# Fitting a minibinder to a greasy helix and its polar rim

How do you hold on to a helix that is mostly grease but is bordered by charge? That is the problem posed by this site on a bacterial acyltransferase. Leucines and isoleucines near its amino terminus offer a surface to bury, while nearby lysines, an arginine and a glutamate need either water or polar partners.

Here is the target: MKKILYLIRYILYIKFNTKIQSTGFVLLQKNARVIVEKKGKVIFGKNIVIKESTIVYAKENSKIIFGNNTSTGHHTEISANNSIEIGNDVIMGAYTYITDSNHSYENENLPIRKQPMNIGKVKIKNNIWIGRNVMLLKDCEIGSNSIVGAGSIVSEKFDDNLVIGGNPASIIKVKE

And here is our starting minibinder, 76 residues long: GPEEEARRFARLMRPVGFTDPEVIAFMKYLLDNDQYLDGDGNFDPDAPEEVRKKVKEWSGTPKLEAVLKQFDDLFN

Backbone model:
């Protein structure tokens, strides 16, 4: 029965959406959503799983790219105002948040709510395990063959072959 | 309305290769009752008995198995 539900969701929400490109099947679990605003785009490789209650949200003029064999955790949010790229063979824990933007607060003469977004990008390379409750923030990069510890807040670029963690995230060790 | 949504659903399914009206109707029924099923197709504890019965009656039927076989490459 589950295969039929996955087929229906793929047809309704992915296959005929002209703002979404997929190389193959995209498995959408219950309450998973892919929202693409005007001039936005989402690109999926092969063997993609978007787990339960996850939101993939490409805002106006933005793109989100998933490589092959990549899955989210449940209750995950991936929200782009410019560019989020996720490579091949990436798995994510539940309740993970990925964003390429945040509010500016540099203008001391304006309330933060009236200040523009600072927009950057996020790049997650290949063969990565992202733990539960991780935040991947504007301009972060996770190198290939890496592990991001549960509960981490990542806002900078990290090279390949690392175990990183903490708030702010730092190198725990070199992964062999 | 409900009849218009059912016709729209059929129009989407036919080009993909669904030709059996009973299968299309059952797929619509699953979609309309999606709230009672988890991501693996198991029932929530509060699922109505009628929903459980209808889904169970269709499980393993030749019609449903033919659909799964038709789209087997999509899942591989």
């Amino acid at each position: 029965m589950k295969k039929i539900l996955y087929l229906i969701r793929y047809i309704l929400y992915i296959k005929f959406n002209t703002k979404i490109q997929s190389t193959g099947f995209v498995l959408l679990q219950k309450n998973a959503r892919v929202i693409v605003e005007k001039k936005g785009k989402v690109i999926f490789g092969k063997n993609i799983v978007i787990k339960e209650s996850t939101i993939v949200y490409a805002k106006e003029n933005s793109k989100i790219i998933f490589g092959n064999n990549t899955s989210t955790g449940h209750h995950t949010e991936i929200s782009a105002n410019n560019s989020i790229e996720i490579g091949n063979d990436v798995i994510m824990g539940a309740y993970t948040y990925i964003t390429d933007s945040n509010h500016s607060y540099e203008n001391e003469n304006l309330p933060i709510r009236k200040q523009p977004m600072n927009i950057g990008k996020v790049k997650i390379k290949n063969n990565i395990w992202i733990g539960r409750n991780v935040m991947l923030l504007k301009d972060c990069e996770i190198g290939s063959n890496s592990i991001v510890g549960a509960g981490s807040i990542v806002s900078e670029k990290f090279d390949d072959n690392l175990v990183i963690g903490g708030n702010p995230a730092s190198i725990i060790k070199v992964k062999e | 309305g409900p009849e218009e949504e059912a016709r729209r659903f059929a129009r989407l399914m036919r080009p993909v290769g669904f030709t059996d009206p009973e299968v299309i109707a059952f797929m619509k029924y699953l979609l309309d009752n999606d709230q009672y099923l988890d991501g693996d197709g198991n029932f929530d504890p509060d699922a109505p008995e009628e929903v459980r019965k209808k889904v169970k009656e269709w499980s393993g039927t030749p019609k449903l198995e033919a659909v799964l076989k038709q789209f087997d490459d999509l899942f591989n």

Every structure and binding effect we discuss is computed, not measured. Each mutant is made from the best design so far, the working design, and compared with it. Replacements are always in the binder.

## 1. L31M

We begin in the binder's second helix, where L31 rests against target I8 and L12. With methionine here, predicted binding is essentially unchanged. The new side chain keeps target I8 and trades L12 for L5, apparently an even exchange of hydrophobic contact. We keep the leucine.

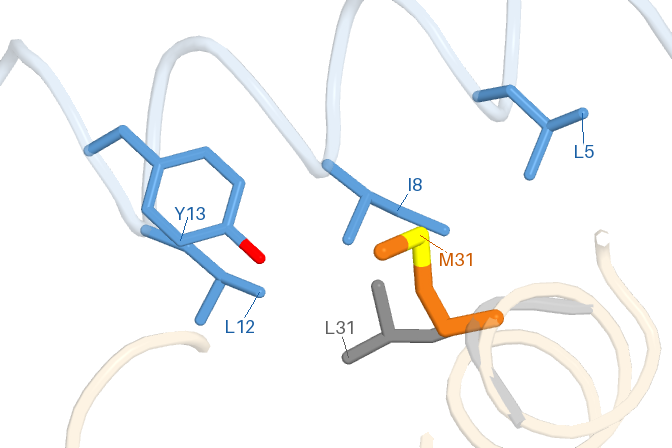
L31M, with the old side chain in gray, the new one in orange, and target L5, I8, L12 and Y13 in blue. Here and below, any dashes link polar atoms that lie close in one sampled model; the description keeps to bonds found in a majority of the models.

## 2. D40Y

Loop residue D40 only grazes target K2 and Y6. Make it tyrosine, and predicted affinity falls. The mutant cannot be placed reliably on the target, so we have no contacts to explain the loss. Aspartate stays.

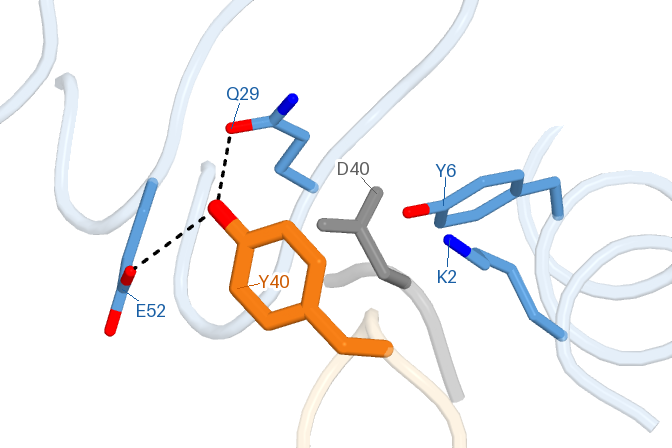
D40Y beside target K2, Y6, Q29 and E52.

## 3. V16Y

In the first helix, V16 sits against target I11 and F16. The tyrosine mutant is a poorer predicted binder. Again, the modelled arrangement is uncertain. A large ring may fit badly in valine's place, but that is only an inference.

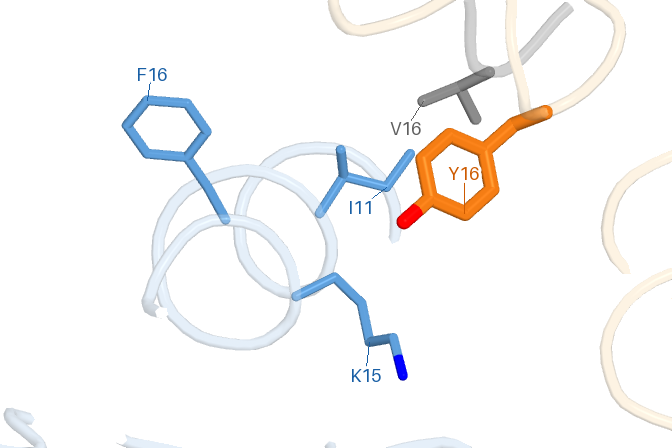
V16Y with target I11, K15 and F16.

## 4. L31H

Return to L31, on target I8 and L12, and consider histidine. Predicted affinity rises, and L31H enters the working design. Histidine keeps both partners and reaches target Y13. Elsewhere, binder L12 meets target L12 and F16, and binder D34 gains a backbone hydrogen bond to target K30. A compact, polar ring may suit this end of the target helix better than leucine or methionine does.

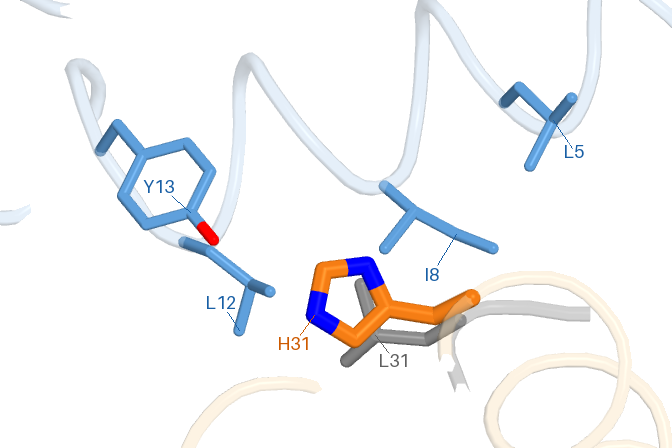
L31H among target L5, I8, L12 and Y13.

## 5. D40K+L68I

Now we reverse the charge of D40, which brushes target K2, and reshape L68, which lies on target K3 and I4 from the fourth helix. Predicted binding is about the same, so neither replacement is kept. The lysine remains peripheral, while the isoleucine holds only target I4. Either both effects are small or they cancel.

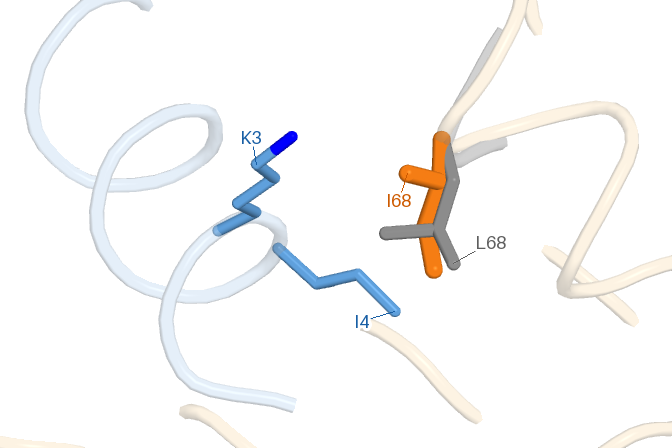
L68I next to target K3 and I4.

## 6. G39N

Loop residue G39 makes a backbone hydrogen bond to target Y6. What happens if it becomes asparagine? The replacement is computed to be favorable, and we carry it forward.

The backbone bond survives, while asparagine leans on target Q29 and hydrogen-bonds to target E52 and the backbone of K30. An amide can both donate and accept hydrogen bonds, which probably suits this polar rim. That seems to outweigh the loss of binder H31's contact with target Y13 and binder D34's bond to target K30.

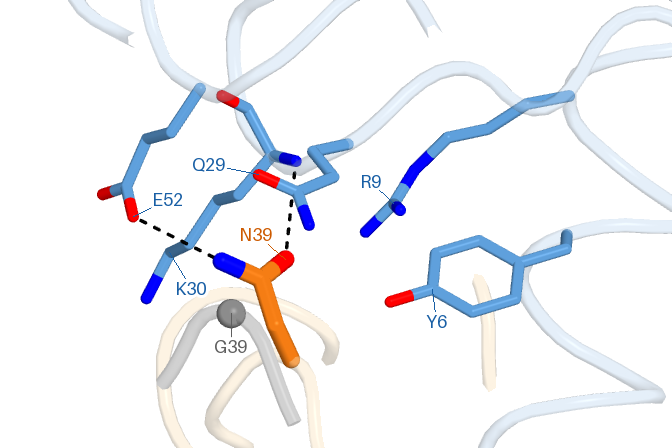
G39N with target Y6, R9, Q29, K30 and E52.

## 7. D44L+F75L

Leucine replaces both D44, a loop residue now at the fringe of target K30, and F75, which touches target K3 and F25 from the fourth helix. This mutant is a better predicted binder and becomes the working design.

Binder L44 still has little contact, L75 retains target F25, and neighboring N76 gains a hydrogen bond to target K3. Perhaps the smaller side chain lets the binder's tail settle, but we cannot assign the gain to either replacement alone.

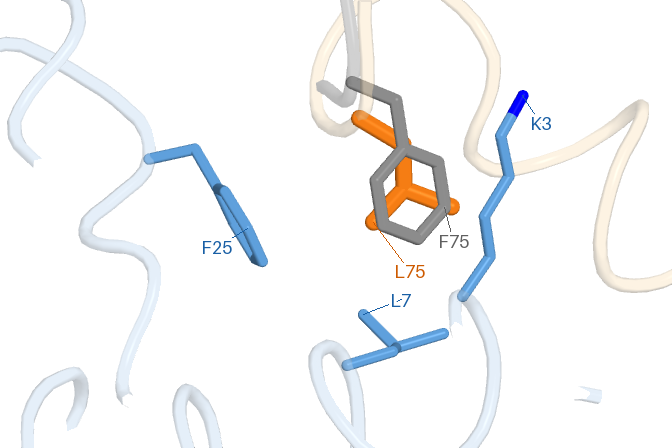
F75L near target K3, L7 and F25.

## 8. P15A

P15, in the first helix, skims target F16. Alanine leaves predicted affinity roughly level. It does pack against that ring, but binder V67 loses target I4 and binder N76 loses its bond to target K3, among other shifts. Gains and losses may balance, and proline stays.

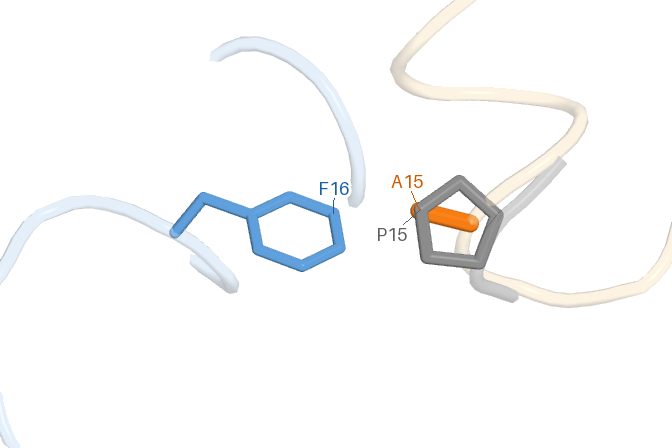
P15A beside target F16.

## 9. N39W

Next, tryptophan replaces N39, which touches target Q29 and hydrogen-bonds with target Y6, K30 and E52. Predicted affinity falls sharply. The indole lies against target Y6, R9, Q29 and K30, yet the position's hydrogen bonds are gone. Covering polar groups without pairing them is a likely cost, and the extra packing apparently cannot repay it. We keep asparagine.

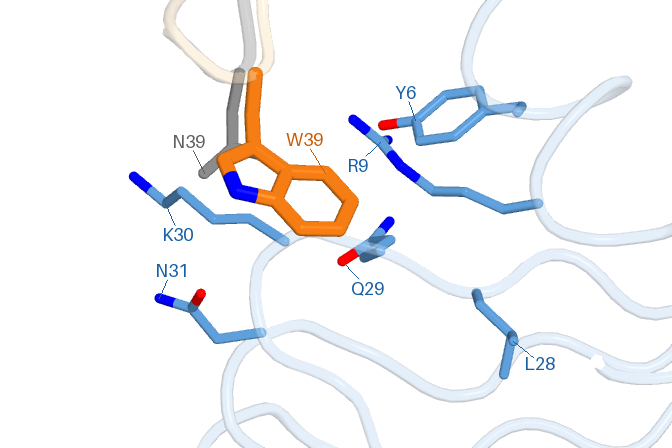
N39W, with the old binder overlaid on the new pose, near target Y6, R9, Q29 and K30.

## 10. L68F

Here L68, on target K3 and I4, becomes phenylalanine. Predicted binding is reduced, so leucine remains. The ring has the same partners, but binder L74 loses target Y10, and binder N76 no longer bonds to target K3. The added bulk may nudge the end of the fourth helix out of place.

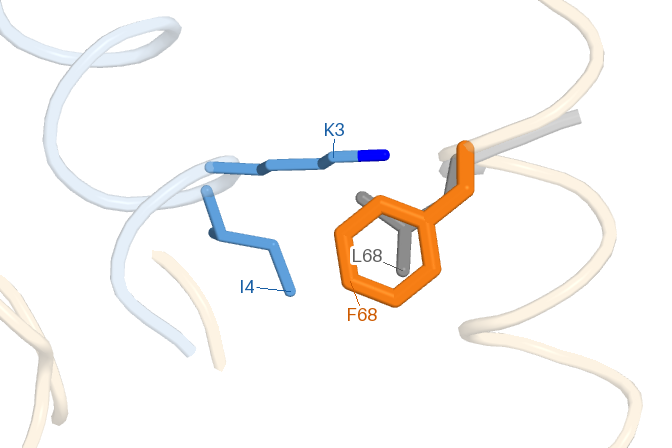
L68F against target K3 and I4.

## 11. F18I

F18, in the loop after the first helix, makes only glancing contact with target L7 and I11 in the working design. With isoleucine, predicted affinity is higher, and we adopt the replacement.

Isoleucine is just as marginal, so its own contacts do not explain the result. Binder P15 now packs against target F16 and binder M27 against target I4, while binder M13 leaves target L12. The benefit may come indirectly, through how the neighboring helices sit.

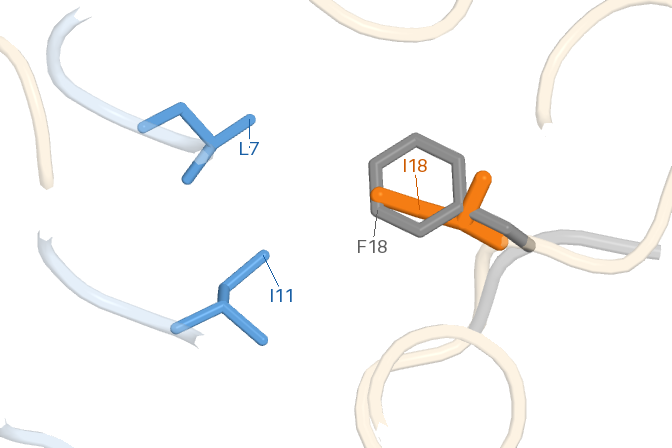
F18I with target L7 and I11.

## 12. D34E

D34, in the second helix, forms a salt bridge with target R9. Lengthen it to glutamate, and predicted binding is practically unchanged. The bridge persists, suggesting that either reach can deliver the negative charge. The working design keeps aspartate.

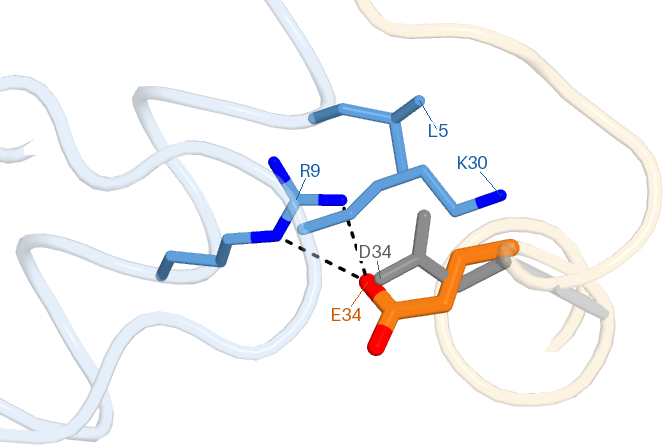
D34E near target L5, R9 and K30.

## 13. L12I

The binder's L12, in the first helix, touches the target's L12 and F16. Its isomer, isoleucine, gives a comparable predicted binder and is not retained. Both partners remain, although binder P15 and M27 lose some packing. This spot seems to tolerate either branching pattern.

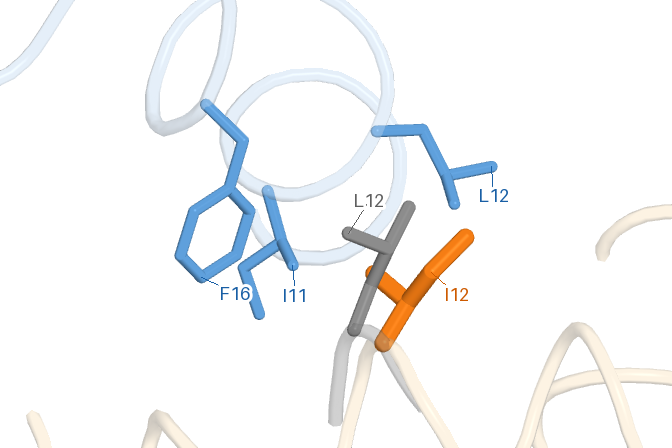
Binder L12I with target I11, L12 and F16.

## 14. S59N

Loop residue S59 lies just within reach of target M1. Asparagine hardly moves predicted affinity. It makes closer contact with that methionine, but a polar amide probably gains little from a greasy partner. Serine stays.

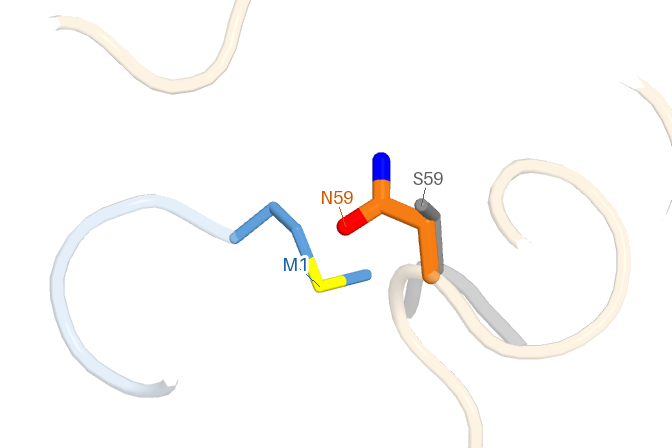
S59N beside target M1.

## 15. M27S+F71K

M27, in the second helix, covers target I4 and I8, while F71, in the fourth, covers target L7. Changing them to serine and lysine is computed to be unfavorable, and we keep neither. Serine loses target I4 but holds I8, and lysine still touches target L7. Both put polar groups against a hydrophobic surface, so either could be responsible.

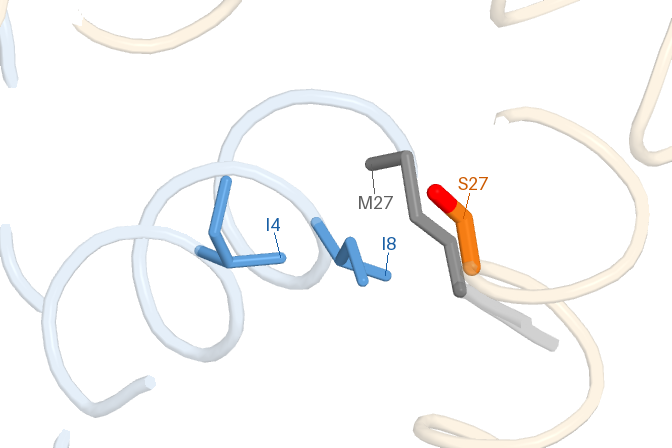
M27S with target I4 and I8.

## 16. V16W+M27V

This mutant enlarges V16, now on target I11, K15 and F16, and shortens M27, on target I4 and I8. Predicted affinity is lower, and the pair is set aside. Tryptophan gains target Y10 but gives up F16, while valine no longer reaches target I4. That echoes the earlier mutants with a large ring at 16 or a short side chain at 27, though we cannot separate the effects here.

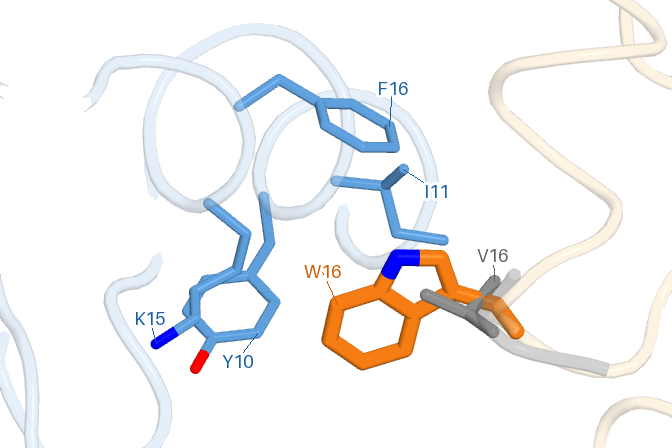
V16W among target Y10, I11, K15 and F16.

## 17. Q35Y+G41E

Q35, in the second helix, has a backbone hydrogen bond to target K30, and loop residue G41 lightly brushes target K2. With tyrosine and glutamate in their places, we get a far poorer predicted binder, which we do not keep.

Glutamate forms a salt bridge with target K30, but tyrosine finds no stable partner and the whole binder shifts. Binder F9 leaves target I8 and L12 for F16. The new charge pair probably cannot compensate for the disturbed packing, whichever replacement drives the movement.

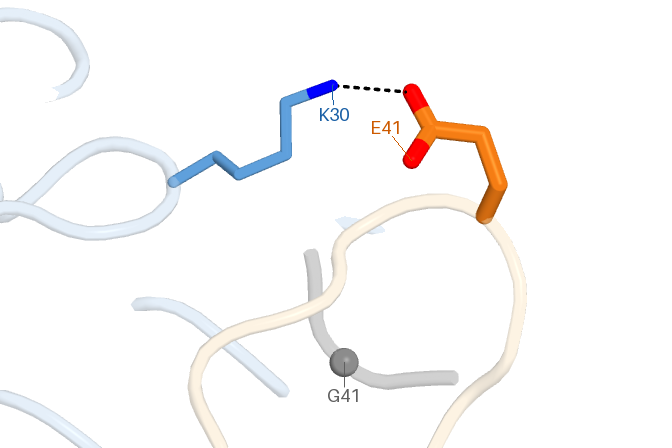
G41E and target K30, with the old binder overlaid on the new pose.

## What this target asks of a binder

The best design overall carries F18I+L31H+G39N+D44L+F75L. It is a far better predicted binder than the start, and its interface is modelled with confidence.

Here is its sequence: GPEEEARRFARLMRPVGITDPEVIAFMKYLHDNDQYLDNDGNFLPDAPEEVRKKVKEWSGTPKLEAVLKQFDDLLN

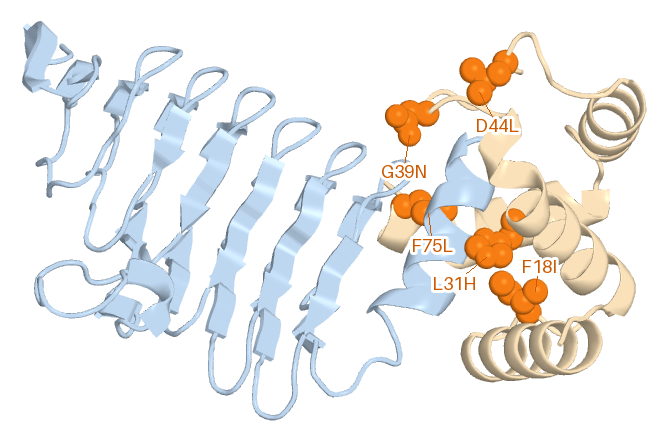
The whole final complex, with the target in pale blue, the binder in pale orange, and side chains that differ from the start as orange spheres.

Along the target helix, the predictions favor a fitted hydrophobic surface. Binder F9, L12, M13 and V16 cover the stretch from target I8 to F16. Binder F26, M27, L30, L64 and L68 gather around target M1 and I4, while F71, L74 and L75 cover target L7, Y10 and F25. Valine is favored at binder position 16, isoleucine at 18 and histidine at 31. The leucines at 44 and 75 are supported only as a pair.

At the rim, the predictions favor matched polar groups: an acid at binder position 34 for target R9, backbone hydrogen bonds from 35 and 37 to target K30, and a small amide at 39.

They argue against large rings at binder positions 16, 39, 40 and 68. Paired replacements also caution against shortening M27, putting charge at 71, or changing 35 and 41 in a way that shifts the binder. What this site appears to want is snug nonpolar packing on its helix, with the hydrogen bonds at its rim left intact.